Client: The target is the DUF4968 domain-containing protein from Flavobacterium.

Target sequence: MKKNYVLLLTMLLLSITMYSQDIDFKKGKVLADKKSVFDFDKRKMGSELSLFKLDTKTELIYIEINNNNTISYLDDDFVKIVFPKNEVTIESTLLIDKNFKEIIQLLFMNNVVDYNGTINQENLFLFKQRQNNRKI

Starting minibinder: SEARRRAQRRMERYYDAFMDRLEREGSEDFADRIQERLDDFVHNLGKARRAIYRAAGDELNEELADRVSEIEEELLREVLALFNEEVDAELQ

Structure prediction before any mutation:
Amino acid sequence: MKKNYVLLLTMLLLSITMYSQDIDFKKGKVLADKKSVFDFDKRKMGSELSLFKLDTKTELIYIEINNNNTISYLDDDFVKIVFPKNEVTIESTLLIDKNFKEIIQLLFMNNVVDYNGTINQENLFLFKQRQNNRKI
Amino acid sequence: SEARRRAQRRMERYYDAFMDRLEREGSEDFADRIQERLDDFVHNLGKARRAIYRAAGDELNEELADRVSEIEEELLREVLALFNEEVDAELQ
């Protein structure tokens, strides 16, 4: 390949690398790229989110934005993500400024969940290793 | 921090009252759009508080934190008043 084509190829690749899912909350459903994936419930002024297996009350994922509101400890604020069926809990200060759409998007981007609402155990474990950074 | 806890409870009460109205009186699509905007605002309040605390650094104290919570509550009430106006207009 000639050197002057590298820039053109890079720009072409950037134009097609659109792997960030579009997450929406509509009519009690979480949609990923316009496909319904989960039922949802938001509580506590939007600080708690439960995601259910579609059209059921089986909780698959629970997300909590924990604002301890303590003066001395900005790192006391954290996001808690629980996968009840997988018996996994993640607590992360790295996610505190992300909204629920961005957190769900991150789960899709890391292949922790798919468009059928299925949780991949191996990818969940790897995701936890990268994100879990809060000692209790 | 009892002042901040009381402020948080009041804000939750205002939010819940508005959401009850929105769900009773708005169409499902309208209610979804308004809730998304309200939740974005609430999320940004949290980000702003953390940014203010970070900027204050060693000067952060209980009095400043209480003042920030008062401002958050006032802003929420103002935004909810605007959203109530949007609901009123939708029902015309």

Consultant: All structures and effects discussed here come from computation, not from experiment.

Client: The first mutant combines E28Q and K47V in the binder's second helix. What happens?

Consultant: The pair is predicted to be tolerated, without benefit. Gln28 still rests against target Lys27, and Val47 against target Asp97, so neither original charge seems essential. The parent sequence stays.

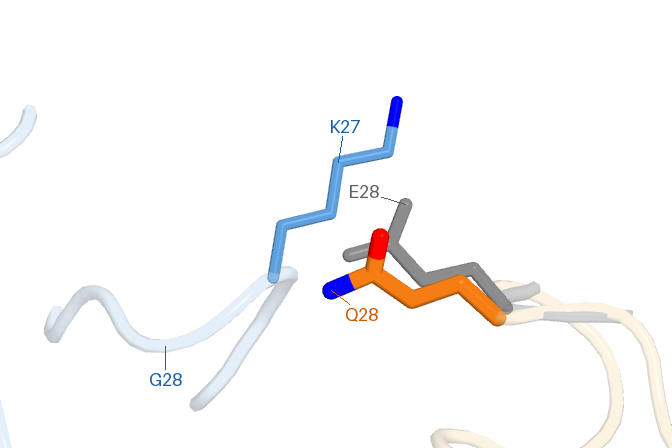
E28Q beside target Lys27 and Gly28, with the old side chain gray, the new one orange and target residues blue. The close-ups each come from a single predicted structure, whose polar contacts are dashed; the description keeps to bonds found in a majority of the models.

Client: And K47V alone?

Consultant: Predicted binding is about the same, and Lys47 stays. It lies against target Asp97 without a steady salt bridge, and valine supplies a similar contact.

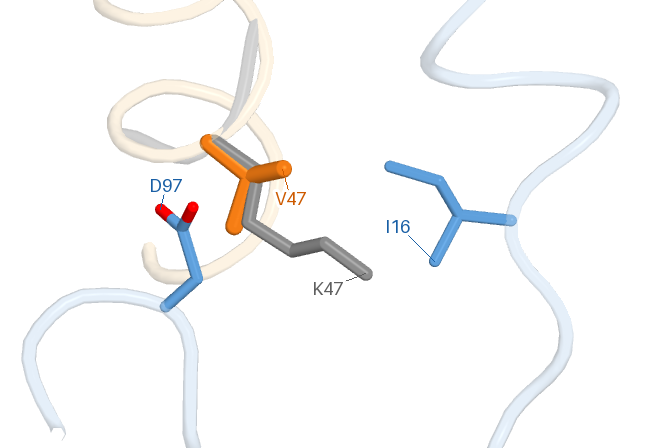
K47V with target Ile16 and Asp97.

Client: What about G46F, in the same helix?

Consultant: This mutant is predicted to bind more tightly. Binder Gly46 has no lasting partner, whereas phenylalanine reaches target Met45 and Asn67. The ring probably fills empty space, and replacing glycine may also steady the helix. G46F enters the parent sequence.

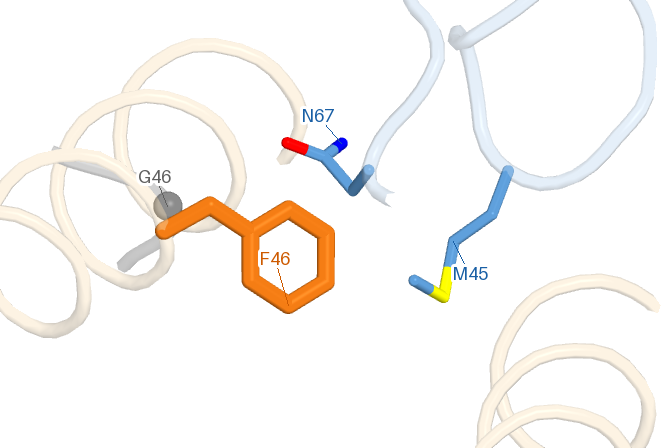
G46F with target Met45 and Asn67.

Client: How does V42A fare, one turn away?

Consultant: It is predicted to be severely damaging. Both side chains only graze target Met45, so direct contact explains little. However, binder Phe46 shifts from Met45 toward target Ile65 and Ile96, while binder His43 and Lys47 lose target Lys98 and Asp97, respectively. Valine may hold its neighbors in place, and it stays.

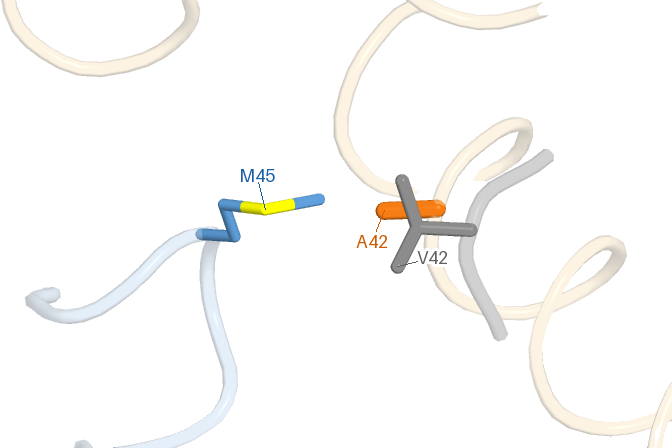
V42A beside target Met45.

Client: What does R4K do in the first helix?

Consultant: Computed binding hardly changes, so Arg4 remains. Arginine hydrogen-bonds to the backbone of target Asn69, and lysine also bonds to that residue. Binder Arg49 and Tyr53 lose their Asn69 contacts, apparently at little net cost.

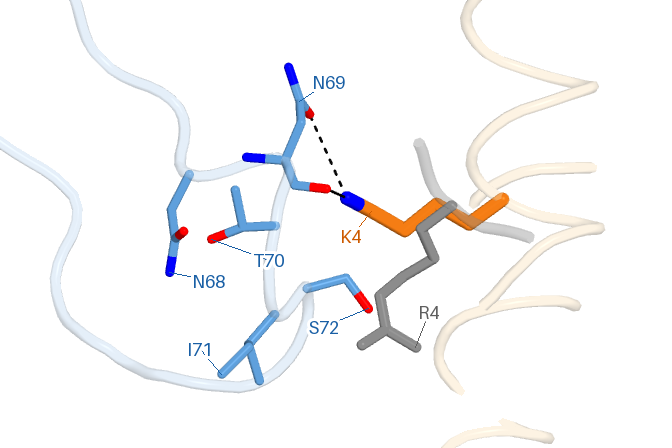
R4K by the target loop from Asn68 to Ser72.

Client: And E36D in the second helix with E72M in the third?

Consultant: Together they are computed to be favorable, and both join the parent sequence. The shorter Asp36 keeps the salt bridge to target Lys101, while binder position 72 has no stable target contact either way. Binder Arg49 gains a hydrogen bond to the target's Asn67 backbone and a salt bridge to its Asp77, though binder Arg4 loses its backbone bond. The new links may help, but neither replacement can be credited alone.

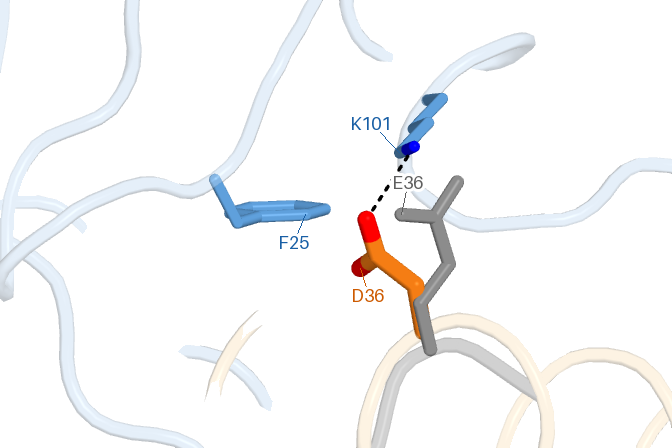
E36D with target Phe25 and Lys101.

Client: What about N61L, in the loop before the third helix?

Consultant: It is predicted to be neutral and is not kept. Neither asparagine nor leucine consistently reaches the target from here.

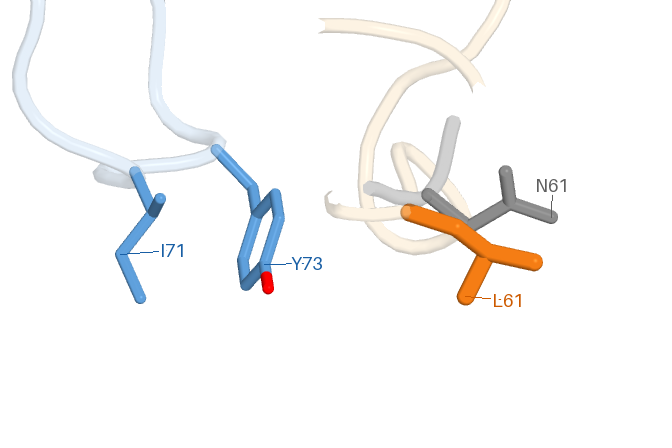
N61L with target Ile71 and Tyr73.

Client: How about R49M, in the second helix?

Consultant: That mutant is a poorer predicted binder. Arg49 hydrogen-bonds to target Asn69 and the Asn67 backbone, and pairs with target Asp77. Uncharged methionine merely brushes Asn67, and binder Arg50 also loses its bridge to Asp77. This polar patch seems to suit arginine, which stays.

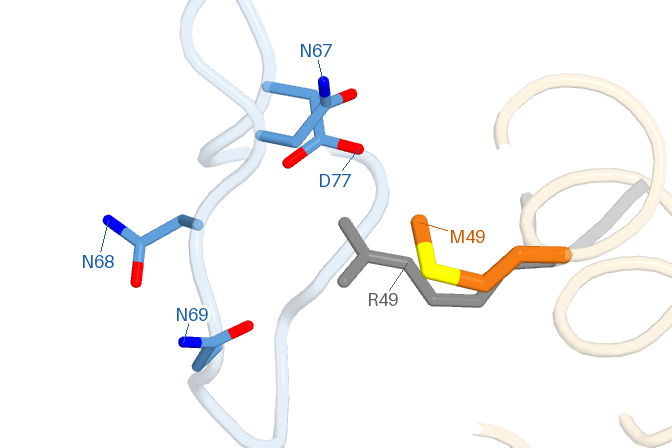
R49M with target Asn67, Asn68, Asn69 and Asp77.

Client: What happens with R4E?

Consultant: The mutant is predicted to bind more weakly and is set aside. In the parent sequence Arg4 only skims target Asn69 and Ile71, and glutamate skims just Asn69. Binder Arg49 loses its salt bridge to target Asp77, so the charge reversal may act indirectly.

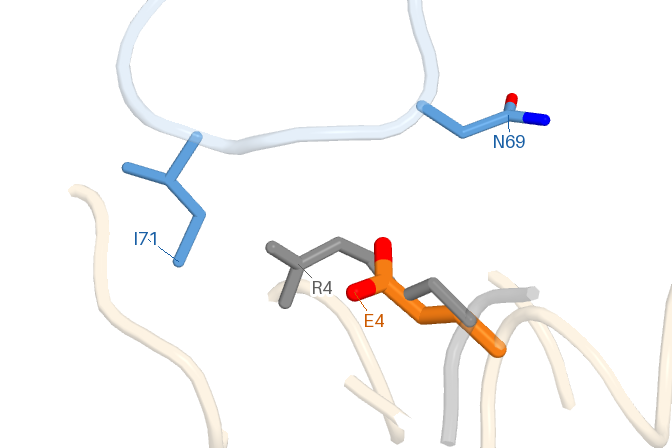
R4E near target Asn69 and Ile71.

Client: And R4E together with D40K, in the second helix?

Consultant: This pair is computed to be strongly unfavorable, and neither is kept. Glu4 has only a glancing contact with target Tyr73, and Lys40 loses the faint contact of Asp40 with target Asn99. The drop exceeds that of R4E alone, suggesting that Lys40 adds harm in this combination, but the contacts do not explain its size.

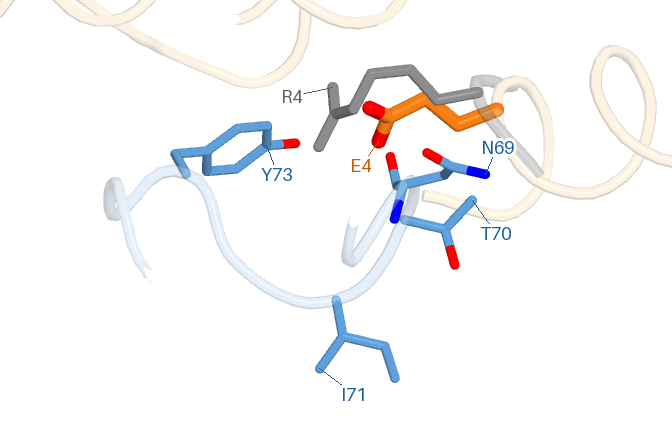
R4E with target Asn69, Thr70, Ile71 and Tyr73.

Client: What does D40E do?

Consultant: It is predicted to be tolerated, with no gain, so Asp40 stays. Glutamate keeps the charge but loses the light touch on target Asn99, which therefore looks dispensable.

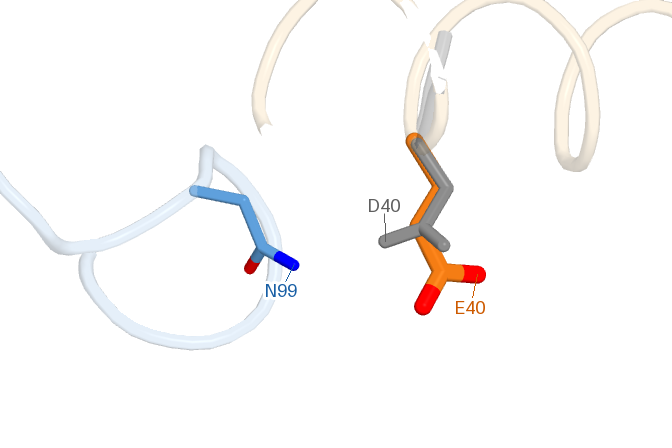
D40E near target Asn99.

Client: And Y15W, in the first helix?

Consultant: Weaker binding is predicted, and Tyr15 remains. Both rings lie against target Met45, so the contacts give no clear cause. The bulkier indole may simply fit less well.

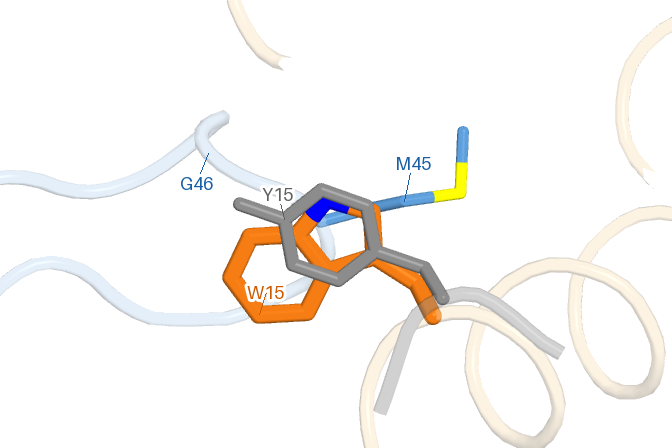
Y15W with target Met45 and Gly46.

Client: How does R50K fare, in the second helix?

Consultant: It is predicted to destabilize the complex greatly. Arg50 bridges target Asp77 and Asp97 and hydrogen-bonds to target Asn67 and the Ile96 backbone. Lysine keeps only the Asp97 bridge, and binder Arg49 loses its bridge to Asp77 too. A single amine apparently cannot serve as many partners as arginine's broad guanidinium group.

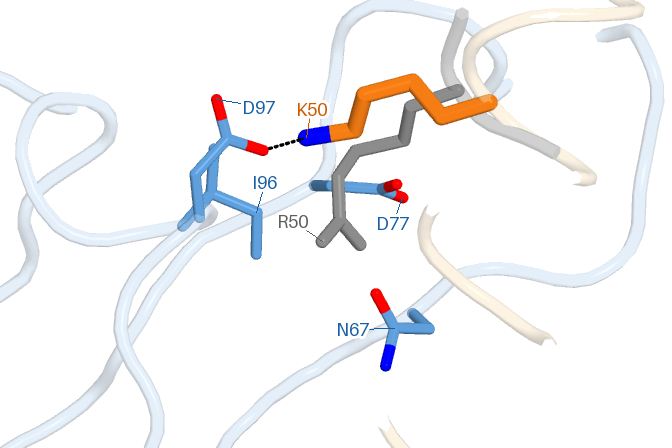
R50K with target Asn67, Asp77, Ile96 and Asp97.

Client: And R50T?

Consultant: This is a far poorer predicted binder than the parent sequence, which keeps Arg50. Short, neutral threonine touches target Leu74 but makes none of arginine's polar links. Binder Lys47 also leaves target Asp97, and binder Arg49 loses its bond to the target's Asn67 backbone.

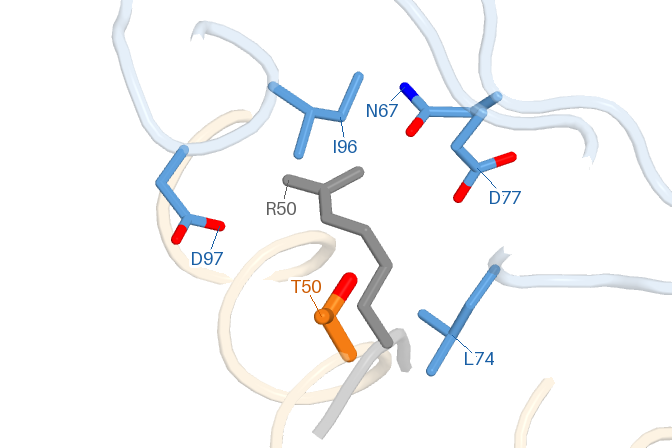
R50T with target Asn67, Leu74, Asp77, Ile96 and Asp97.

Client: What about Y15Q with K47H?

Consultant: The combination is predicted to be highly damaging and is dropped. His47 gains a hydrogen bond to target Asp97, and Gln15 still meets target Met45, but binder Val42 and Phe46 both lose that methionine. Removing the aromatic ring may loosen the nonpolar cluster around it, although the two replacements cannot be judged separately.

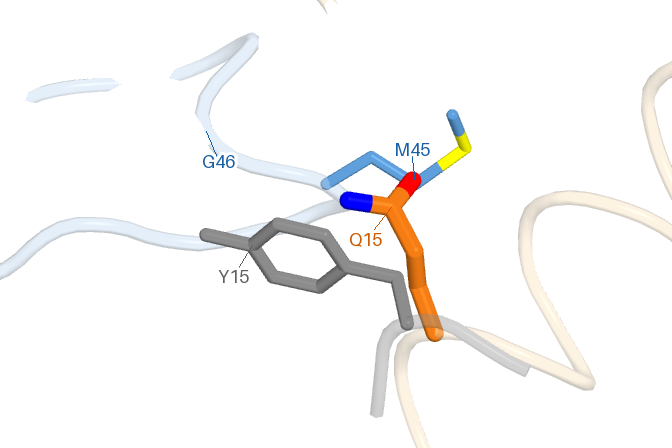
Y15Q with target Met45 and Gly46.

Client: What does D39E do in the second helix?

Consultant: It is computed to be unfavorable, so Asp39 stays. Glutamate retains the salt bridge to target Lys42 and also leans on that side chain, but binder Asp32 loses contact with target Lys26. The extra length may nudge the helix out of position.

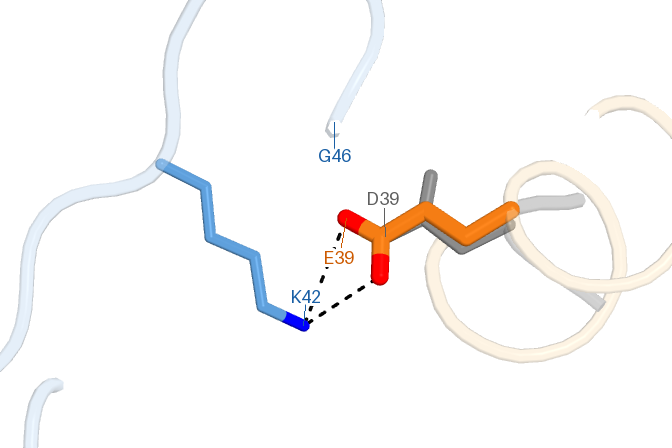
D39E with target Lys42 and Gly46.

Client: And L60A, in the loop before the third helix?

Consultant: This replacement is predicted to stabilize the complex and is carried forward. Leu60 has no persistent target contact in the parent sequence, whereas alanine sits against target Tyr73. Binder Ala65 also reaches Tyr73, and binder Arg54 meets target Asp75. The smaller side chain probably lets the target loop settle closer.

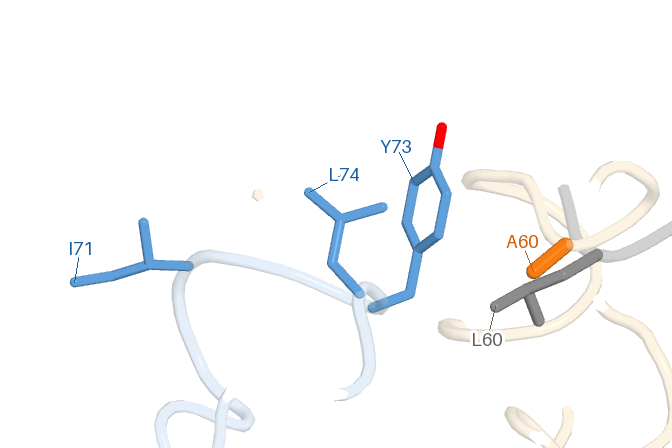
L60A with target Ile71, Tyr73 and Leu74.

Client: Which design is best overall?

Consultant: The one carrying E36D, G46F, L60A and E72M, which is predicted to bind much more tightly than the starting binder, with a confidently modelled interface.

Final sequence: SEARRRAQRRMERYYDAFMDRLEREGSEDFADRIQDRLDDFVHNLFKARRAIYRAAGDEANEELADRVSEIMEELLREVLALFNEEVDAELQ

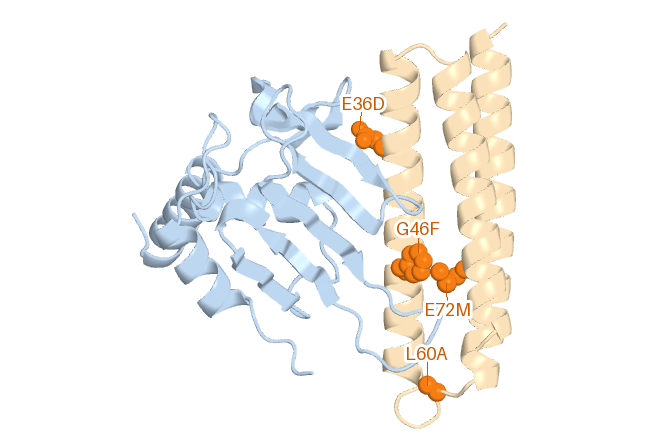
The final complex, with the target pale blue, the binder pale orange and side chains that differ from the start as orange spheres.

Client: So what does this target want from a binder?

Consultant: The predictions favor an interface carried mainly by the second helix. Arginines at binder positions 49 and 50 engage target Asn67 and Asp77, with Arg50 also reaching target Ile96 and Asp97. Around target Met45, they favor the aromatic and nonpolar side chains of binder Tyr15, Val42 and Phe46. Short acids suit binder positions 39 and 36, opposite target Lys42 and Lys101, though Asp36 is only assessed alongside Met72. A small residue at binder position 60 suits target Tyr73, while binder positions 28, 47 and 61 allow some variation.

The predictions argue against replacing either central arginine, shrinking Val42, lengthening Asp39, enlarging Tyr15 to tryptophan, or putting glutamate at binder position 4, especially with Lys40. Keeping the charge is not always enough for predicted binding, since reach and shape appear to matter as well.